Side-chain requirements of a minibinder for a TraR/DksA family regulator

A phenylalanine, the only one in the target, stands where a loop gives way to a long helix rich in alanine and acidic residues. The target is a TraR/DksA family transcriptional regulator from unclassified Gammaproteobacteria, and the binder is a 75-residue miniprotein with two helices. All structures and outcomes here are computed predictions, untested by experiment.

Target sequence: MNDHEAIRQRLLAQKQELLHRAAKVRADITRSSGPLDKDFAEQVVQMENDAVLAGISEATAAELAQIGRALAQLDQGSYGHCSRCGEVIDARRLQALPYSDRCISCAEAAG

Starting binder: SEEEEEQEEDIQIILEIDNLILEKHEKILKKFLKKFKKLKKKGKKPSKKDIKLFKTALKIYARHLKQALNFIDSQ

Modelled complex:
């Protein structure tokens, strides 16, 4: 198995994990969407919990987008190059985080 | 392309989550308004507690709607 195929399989596995996370968030929201009680204070607490779940969902979406871009780069032959400066991203960084799209220098400059 | 279709499916999962939350929150807001309408018919005013809770619910809904719009714009 070549390096790009191994990386592709890792990215696909990470995507499945993130999709499972999104499904769990959806299930939690659906379970809590049952008949509304008379107690408005409890309903507002549920709305705050939903806001936390929404934050998890949006973070998941950001990671899915990064994985999608990394998969596209593998197909196009540009995987492993910083999207800002074009330099080759360190192999150890890509091993730790295969969907990295910036080298350490550009990632630190972005803050 | 196949990659574009997969990314659209992933985006739809996240949008479905946002939609479920917005629908739930809209139902809660409607319940507040229904109670306020009944009180008005009886010549009564909502309690200070209920007004505060309604304001909090509106802020949460508006924040989530803004977050959902930002997510859509980033696609």
């Amino acid at each position: 198995m070549n390096d790009h195929e191994a990386i592709r399989q890792r990215l696909l596995a990470q995507k499945q994990e993130l999709l499972h996370r999104a499904a769990k968030v959806r299930a939690d929201i659906t379970r809590s969407s049952g008949p509304l009680d008379k107690d408005f204070a409890e309903q507002v607490v549920q709305m705050e919990n939903d806001a936390v779940l929404a934050g998890i969902s949006e973070a998941t979406a950001a990671e899915l987008a990064q994985i999608g871009r990394a998969l596209a780069q593998l197909d196009q032959g540009s995987y492993g190059h910083c999207s800002r400066c074009g330099e080759v991203i360190d192999a150890r960084r890509l091993q730790a985080l295969p969907y990295s799209d910036r080298c350490i220098s550009c990632a630190e400059a972005a803050g | 392309s196949e990659e574009e279709e997969e990314q659209e499916e992933d985006i739809q999962i996240i949008l479905e989550i946002d939609n479920l939350i917005l629908e739930k929150h809209e139902k809660i807001l409607k319940k507040f308004l229904k109670k306020f309408k009944k009180l008005k018919k009886k010549g009564k005013k909502p309690s200070k507690k209920d007004i505060k809770l309604f304001k909090t619910a509106l802020k949460i809904y508006a924040r989530h709607l803004k977050q959902a719009l930002n997510f859509i714009d980033s696609q």

Each trial mutates the working design, the best binder so far, and is compared with it. Mutated positions belong to the binder, and the residues they touch belong to the target.

Trial 1. K24N+F32Y alters the first helix, where K24 forms a salt bridge with D50 and a hydrogen bond with S32, and F32 rests on F40 and V44. Carrying these mutations, the binder is predicted to attach less firmly. N24 loses both polar links, probably because it is short and uncharged, while Y32 retains only F40.

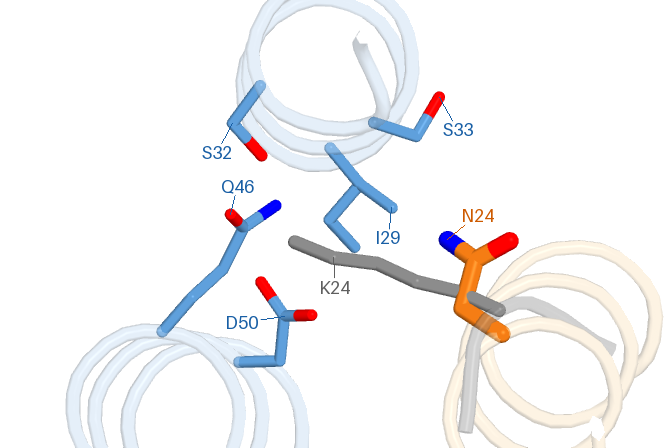
K24N beside target S32 and D50, with the old side chain gray, the new one orange and target residues blue. The close-ups each come from a single predicted structure, whose polar contacts are dashed; the text goes by what most predictions agree on, which may be fewer bonds.

Trial 2. I60L+Y61H changes the second helix, where I60 lies against M47 and E48 and Y61 grazes M47. The variant seems, in the model, to bind about as strongly as the working design, and is not kept. Both replacements reproduce the old contacts, suggesting some freedom of shape here.

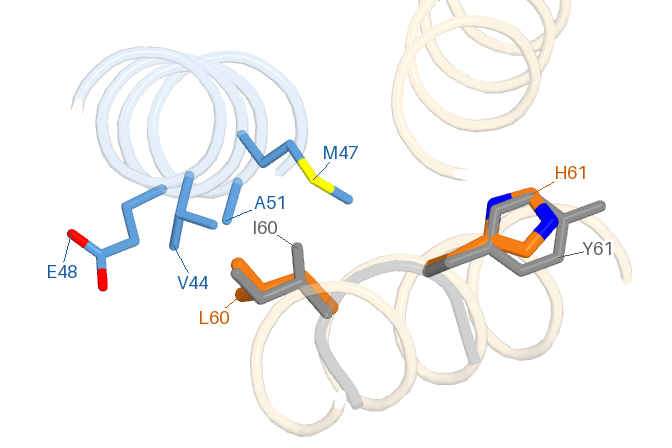
I60L+Y61H with target V44, M47, E48 and A51.

Trial 3. K31Q+F32L replaces a lysine leaning on loop residue L36 and the ring covering F40 and V44. After these mutations, the binder is expected to show a large loss in affinity. No reliable bound arrangement emerges, so contacts cannot explain the result.

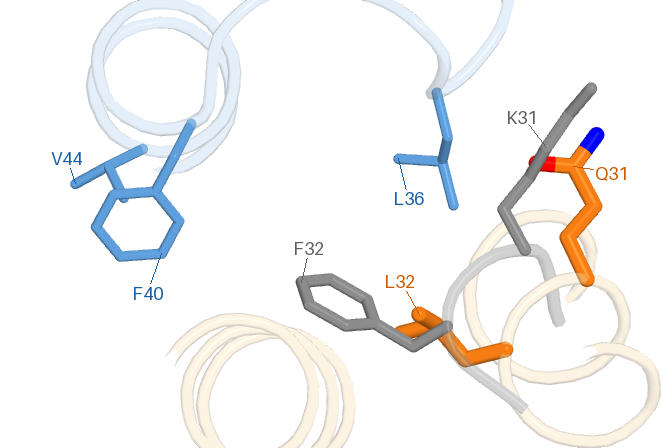
K31Q+F32L with target L36, F40 and V44.

Trial 4. I28T+F32I changes the same ring together with I28, which sits among L36, Q43 and M47. According to the model, the pair likely diminishes binding. T28 reaches only M47 and I32 only F40, so the smaller side chains probably cover this largely nonpolar patch less well.

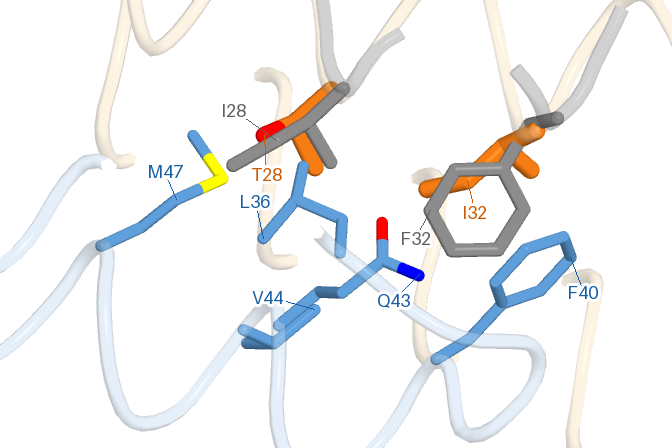
I28T+F32I with target L36, F40, Q43, V44 and M47.

Trial 5. Q7N+F71V alters Q7, which brushes G68 and R69, and F71, which lies on A61. As a result, predicted affinity is gained, and both mutations enter the working design. N7 meets L64 and hydrogen-bonds to its backbone, V71 settles on E58, and binder I11 gains L64 and A65. Smaller side chains may let the helices approach more closely.

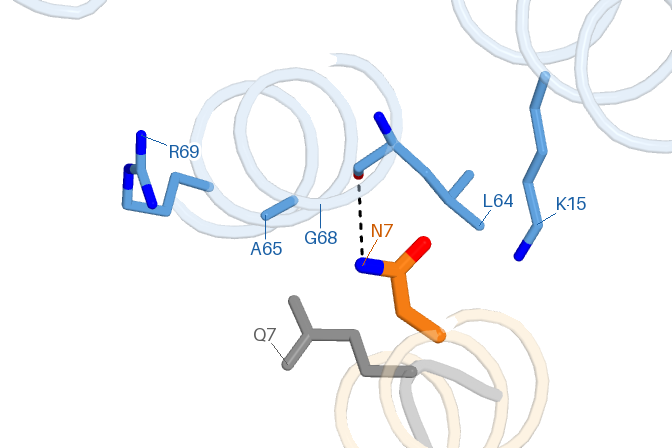
Q7N with target L64, A65, G68 and R69.

Trial 6. H25N+H64M replaces two histidines: H25 touches M47 and hydrogen-bonds to D50, while H64 contacts A54. Carrying the pair, the binder is expected to attach more firmly, and both are retained. N25 preserves the hydrogen bond, and M64 spreads across M47, D50 and A51. Flexible methionine plausibly suits this shallow surface, although its contribution is not isolated.

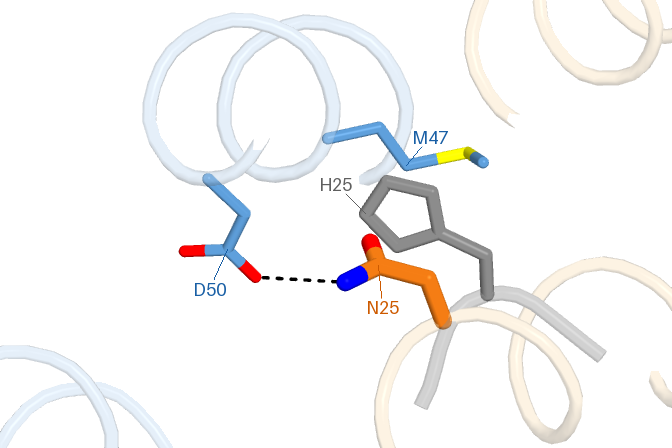
H25N with target M47 and D50.

Trial 7. E3Q+L29F neutralizes a glutamate near the like-charged D75 and enlarges a leucine that skims M47. The modelled variant appears to bind far less strongly than the working design. Q3 only grazes L71, and F29 finds no stable partner. Binder L20 loses R26 and binder D18 its hydrogen bond to S57, but the contacts do not explain so large a decline.

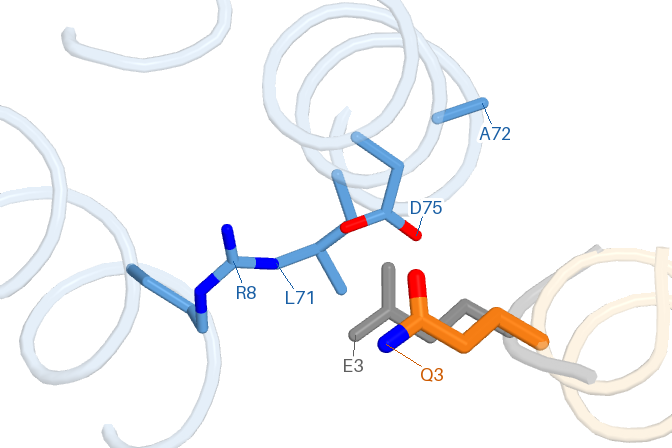
E3Q with target L71, A72 and D75.

Trial 8. I21Y+I28T substitutes two isoleucines, I21 lying among target I29, L53 and A54, and I28 against Q43 and M47. After the change, the binder shows a large predicted loss in affinity. It shifts along the target, bringing Y21 to L64 and G68, and T28 to D75. The central nonpolar surface may accept neither a bulky phenol nor a small polar group.

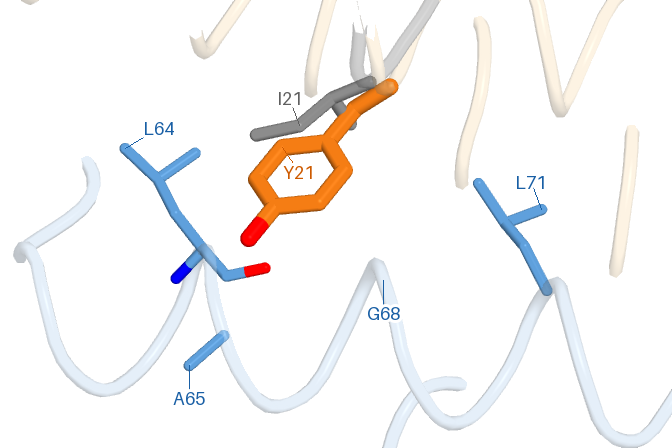
I21Y with target L64 and G68, the old binder laid onto the new pose.

Trial 9. D10N+A57N changes D10, which pairs with K15 and touches L19, and A57, which faces M47. The model indicates that binding is likely much diminished. N10 keeps L19 without the salt bridge and N57 still meets M47, but the binder moves. Lost charge pairing or crowding at M47 could be responsible.

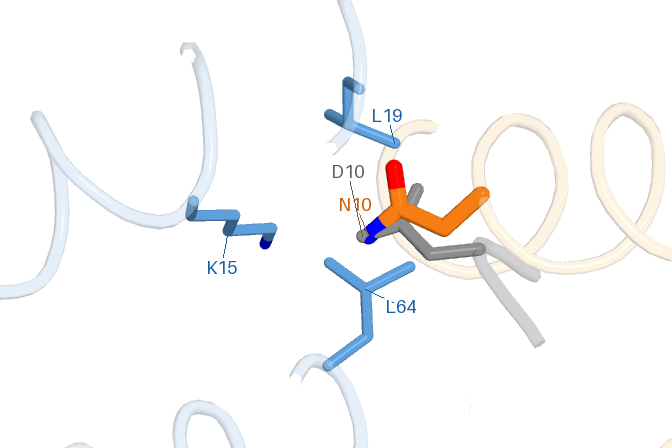
D10N with target K15 and L19.

Trial 10. I17F+F32Y modifies I17, which rests on A22 and R26, and F32, on F40 and V44. As a result, much predicted affinity is lost. The binder shifts, with F17 on R26 and I29, and Y32 touching F40 and hydrogen-bonding to Q43. A ring may be too large for the space beside A22, though the tyrosine could also contribute.

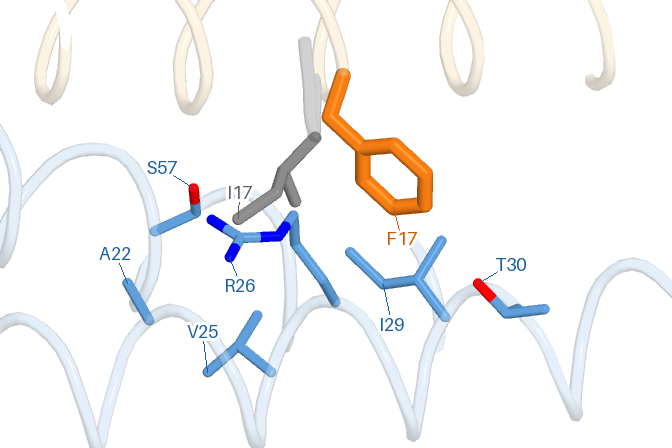
I17F with target A22, R26 and I29.

Trial 11. K24Y+I28K removes the lysine linked to S32 and D50 and puts another in place of the isoleucine on Q43 and M47. Carrying both, the binder is predicted to attach far less firmly. No dependable pose is found. Plausibly, target D50 loses its countercharge while a new charge intrudes on nonpolar packing.

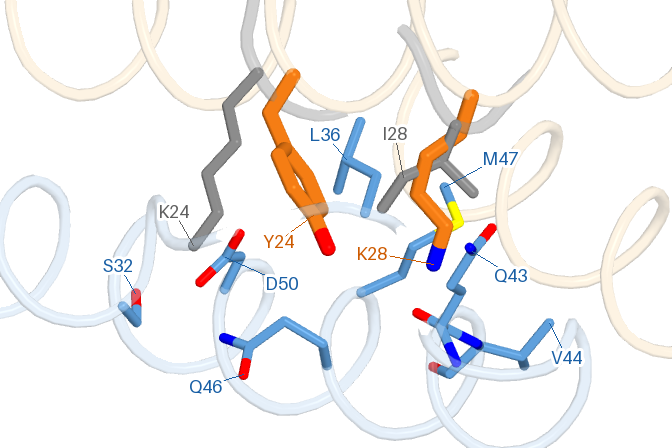
K24Y+I28K laid onto the earlier design's pose, with target S32, Q43, M47 and D50.

Trial 12. I14E+L53M alters I14, nestled among S57, T60, A61 and L64, and binder L53, which covers F40, A41 and V44. This variant seems, by prediction, to bind far less strongly than the working design. It adopts a different pose, with E14 lacking a steady partner and M53 on L74. The cost of burying a carboxylate is a likely cause.

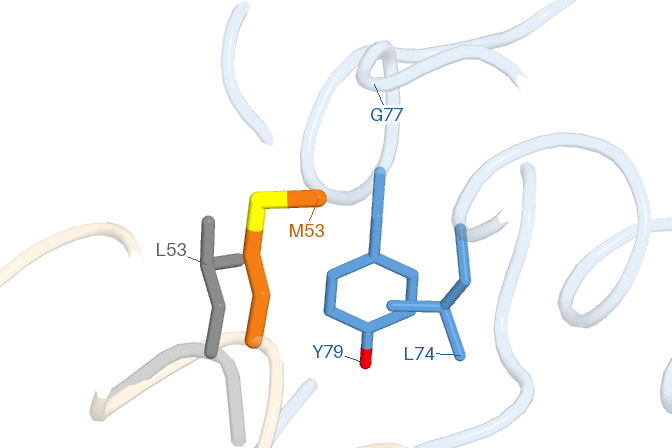
L53M with target L74, the old binder laid onto the new pose.

Trial 13. F32H+Q75Y changes the ring on F40 and V44 and the terminal glutamine, which has no lasting contact. After these mutations, computed affinity is roughly level with the working design, which stands. H32 keeps F40 and trades V44 for a hydrogen bond to Q43, while Y75 reaches A61 and A65. Either histidine is tolerated or the tyrosine offsets its cost.

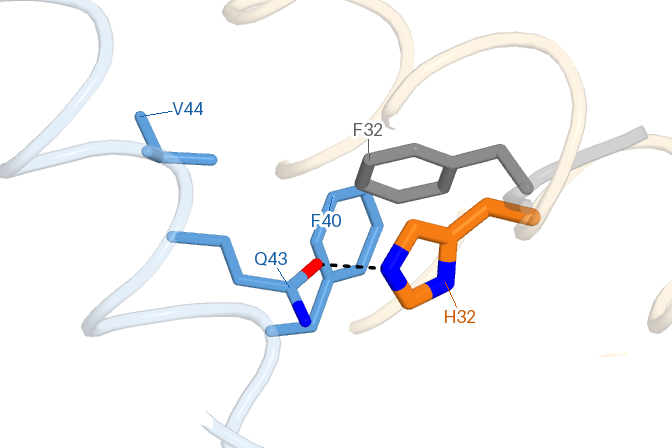
F32H with target F40, Q43 and V44.

Trial 14. D18F+K27R replaces D18, hydrogen-bonded to S57, and K27, which has no steady partner. From what the model says, the pair likely enhances binding, and it is carried forward. F18 lies across A54, S57 and E58, while R27 touches L36 and hydrogen-bonds to the backbone of S33 and G34. Covering a flat surface, removing an acid near E58 and securing the loop may all help.

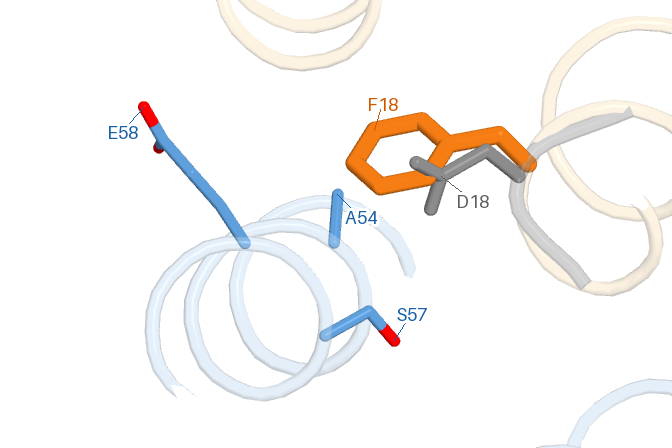
D18F with target A54, S57 and E58.

Trial 15. I14D+E16Q changes the isoleucine among S57, T60, A61 and L64 and the glutamate paired with R26. As a result, predicted affinity falls sharply. D14 only skims S57 and A61, and Q16 has no stable contact. As with glutamate, an acid at position 14 probably spoils nonpolar packing, here alongside a lost salt bridge.

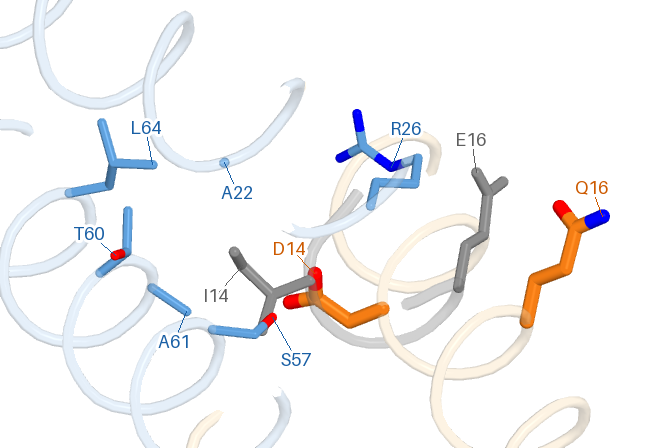
I14D+E16Q with target R26, S57, T60, A61 and L64.

Trial 16. N7Q+I17K restores glutamine where N7 meets G68 and replaces the isoleucine on A22, V25 and R26. Carrying these, the binder is expected to attach far less firmly. The pose changes, leaving Q7 without a steady partner and K17 grazing L64. Lysine probably suits neither the nonpolar patch nor the positive R26.

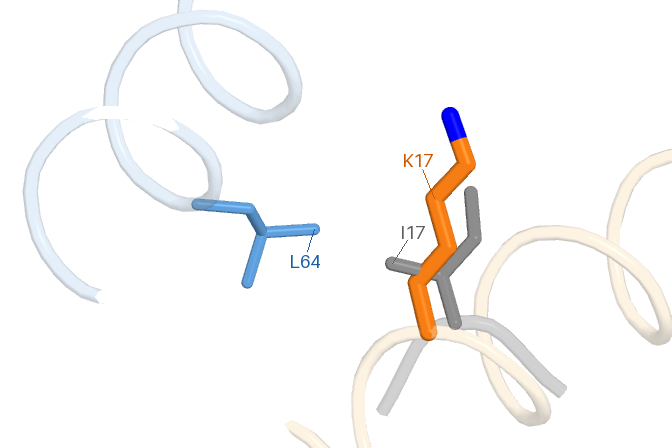
I17K with target L64, the old binder laid onto the new pose.

Trial 17. E6W+I60L alters E6, salt-bridged to K15, and I60, against M47 and E48. The variant seems to bind about as strongly as the working design in the model, and is not adopted. W6 finds no stable contact, while L60 again matches isoleucine. This peripheral salt bridge appears dispensable, perhaps because binder D10 also pairs with K15.

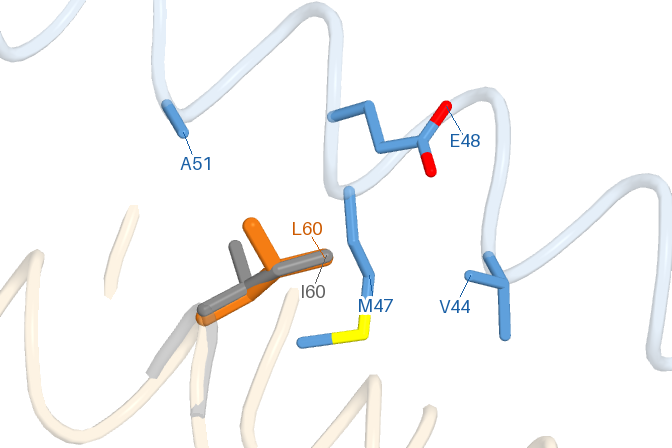
I60L with target V44, M47, E48 and A51.

The best design overall comes from trial 14 and carries Q7N+D18F+H25N+K27R+H64M+F71V. It is predicted to bind far better than the starting binder, with a confidently modelled interface.

Final binder: SEEEEENEEDIQIILEIFNLILEKNERILKKFLKKFKKLKKKGKKPSKKDIKLFKTALKIYARMLKQALNVIDSQ

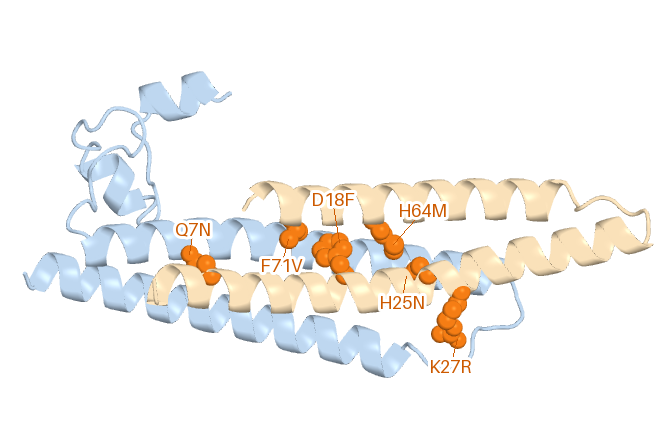
The final complex, with the target pale blue, the binder pale orange and side chains that differ from the start as orange spheres.

Because mutations came in pairs, preferences at single positions remain inferences. The predictions favor a stripe of aliphatic side chains on the binder's first helix: I14 against target A61 and L64, I17 against A22 and V25, I21 against I29 and A54, and I28 against M47. Target F40 and V44 are covered by binder L53 and F32, with histidine a possible alternative at position 32. Binder position 60 accepts isoleucine or leucine.

Around this core, the predictions favor binder K24 and N25 facing target D50, and binder acids at positions 10 and 16 facing target K15 and R26. The modelled gains accompany compact residues at binder positions 7 and 71, broad nonpolar ones at 18 and 64, and an arginine at 27 that reaches the target's loop backbone. They argue against placing charges in the aliphatic stripe, shrinking I28 to threonine, introducing aromatic rings at positions 17 or 21, and giving up the lysine at 24.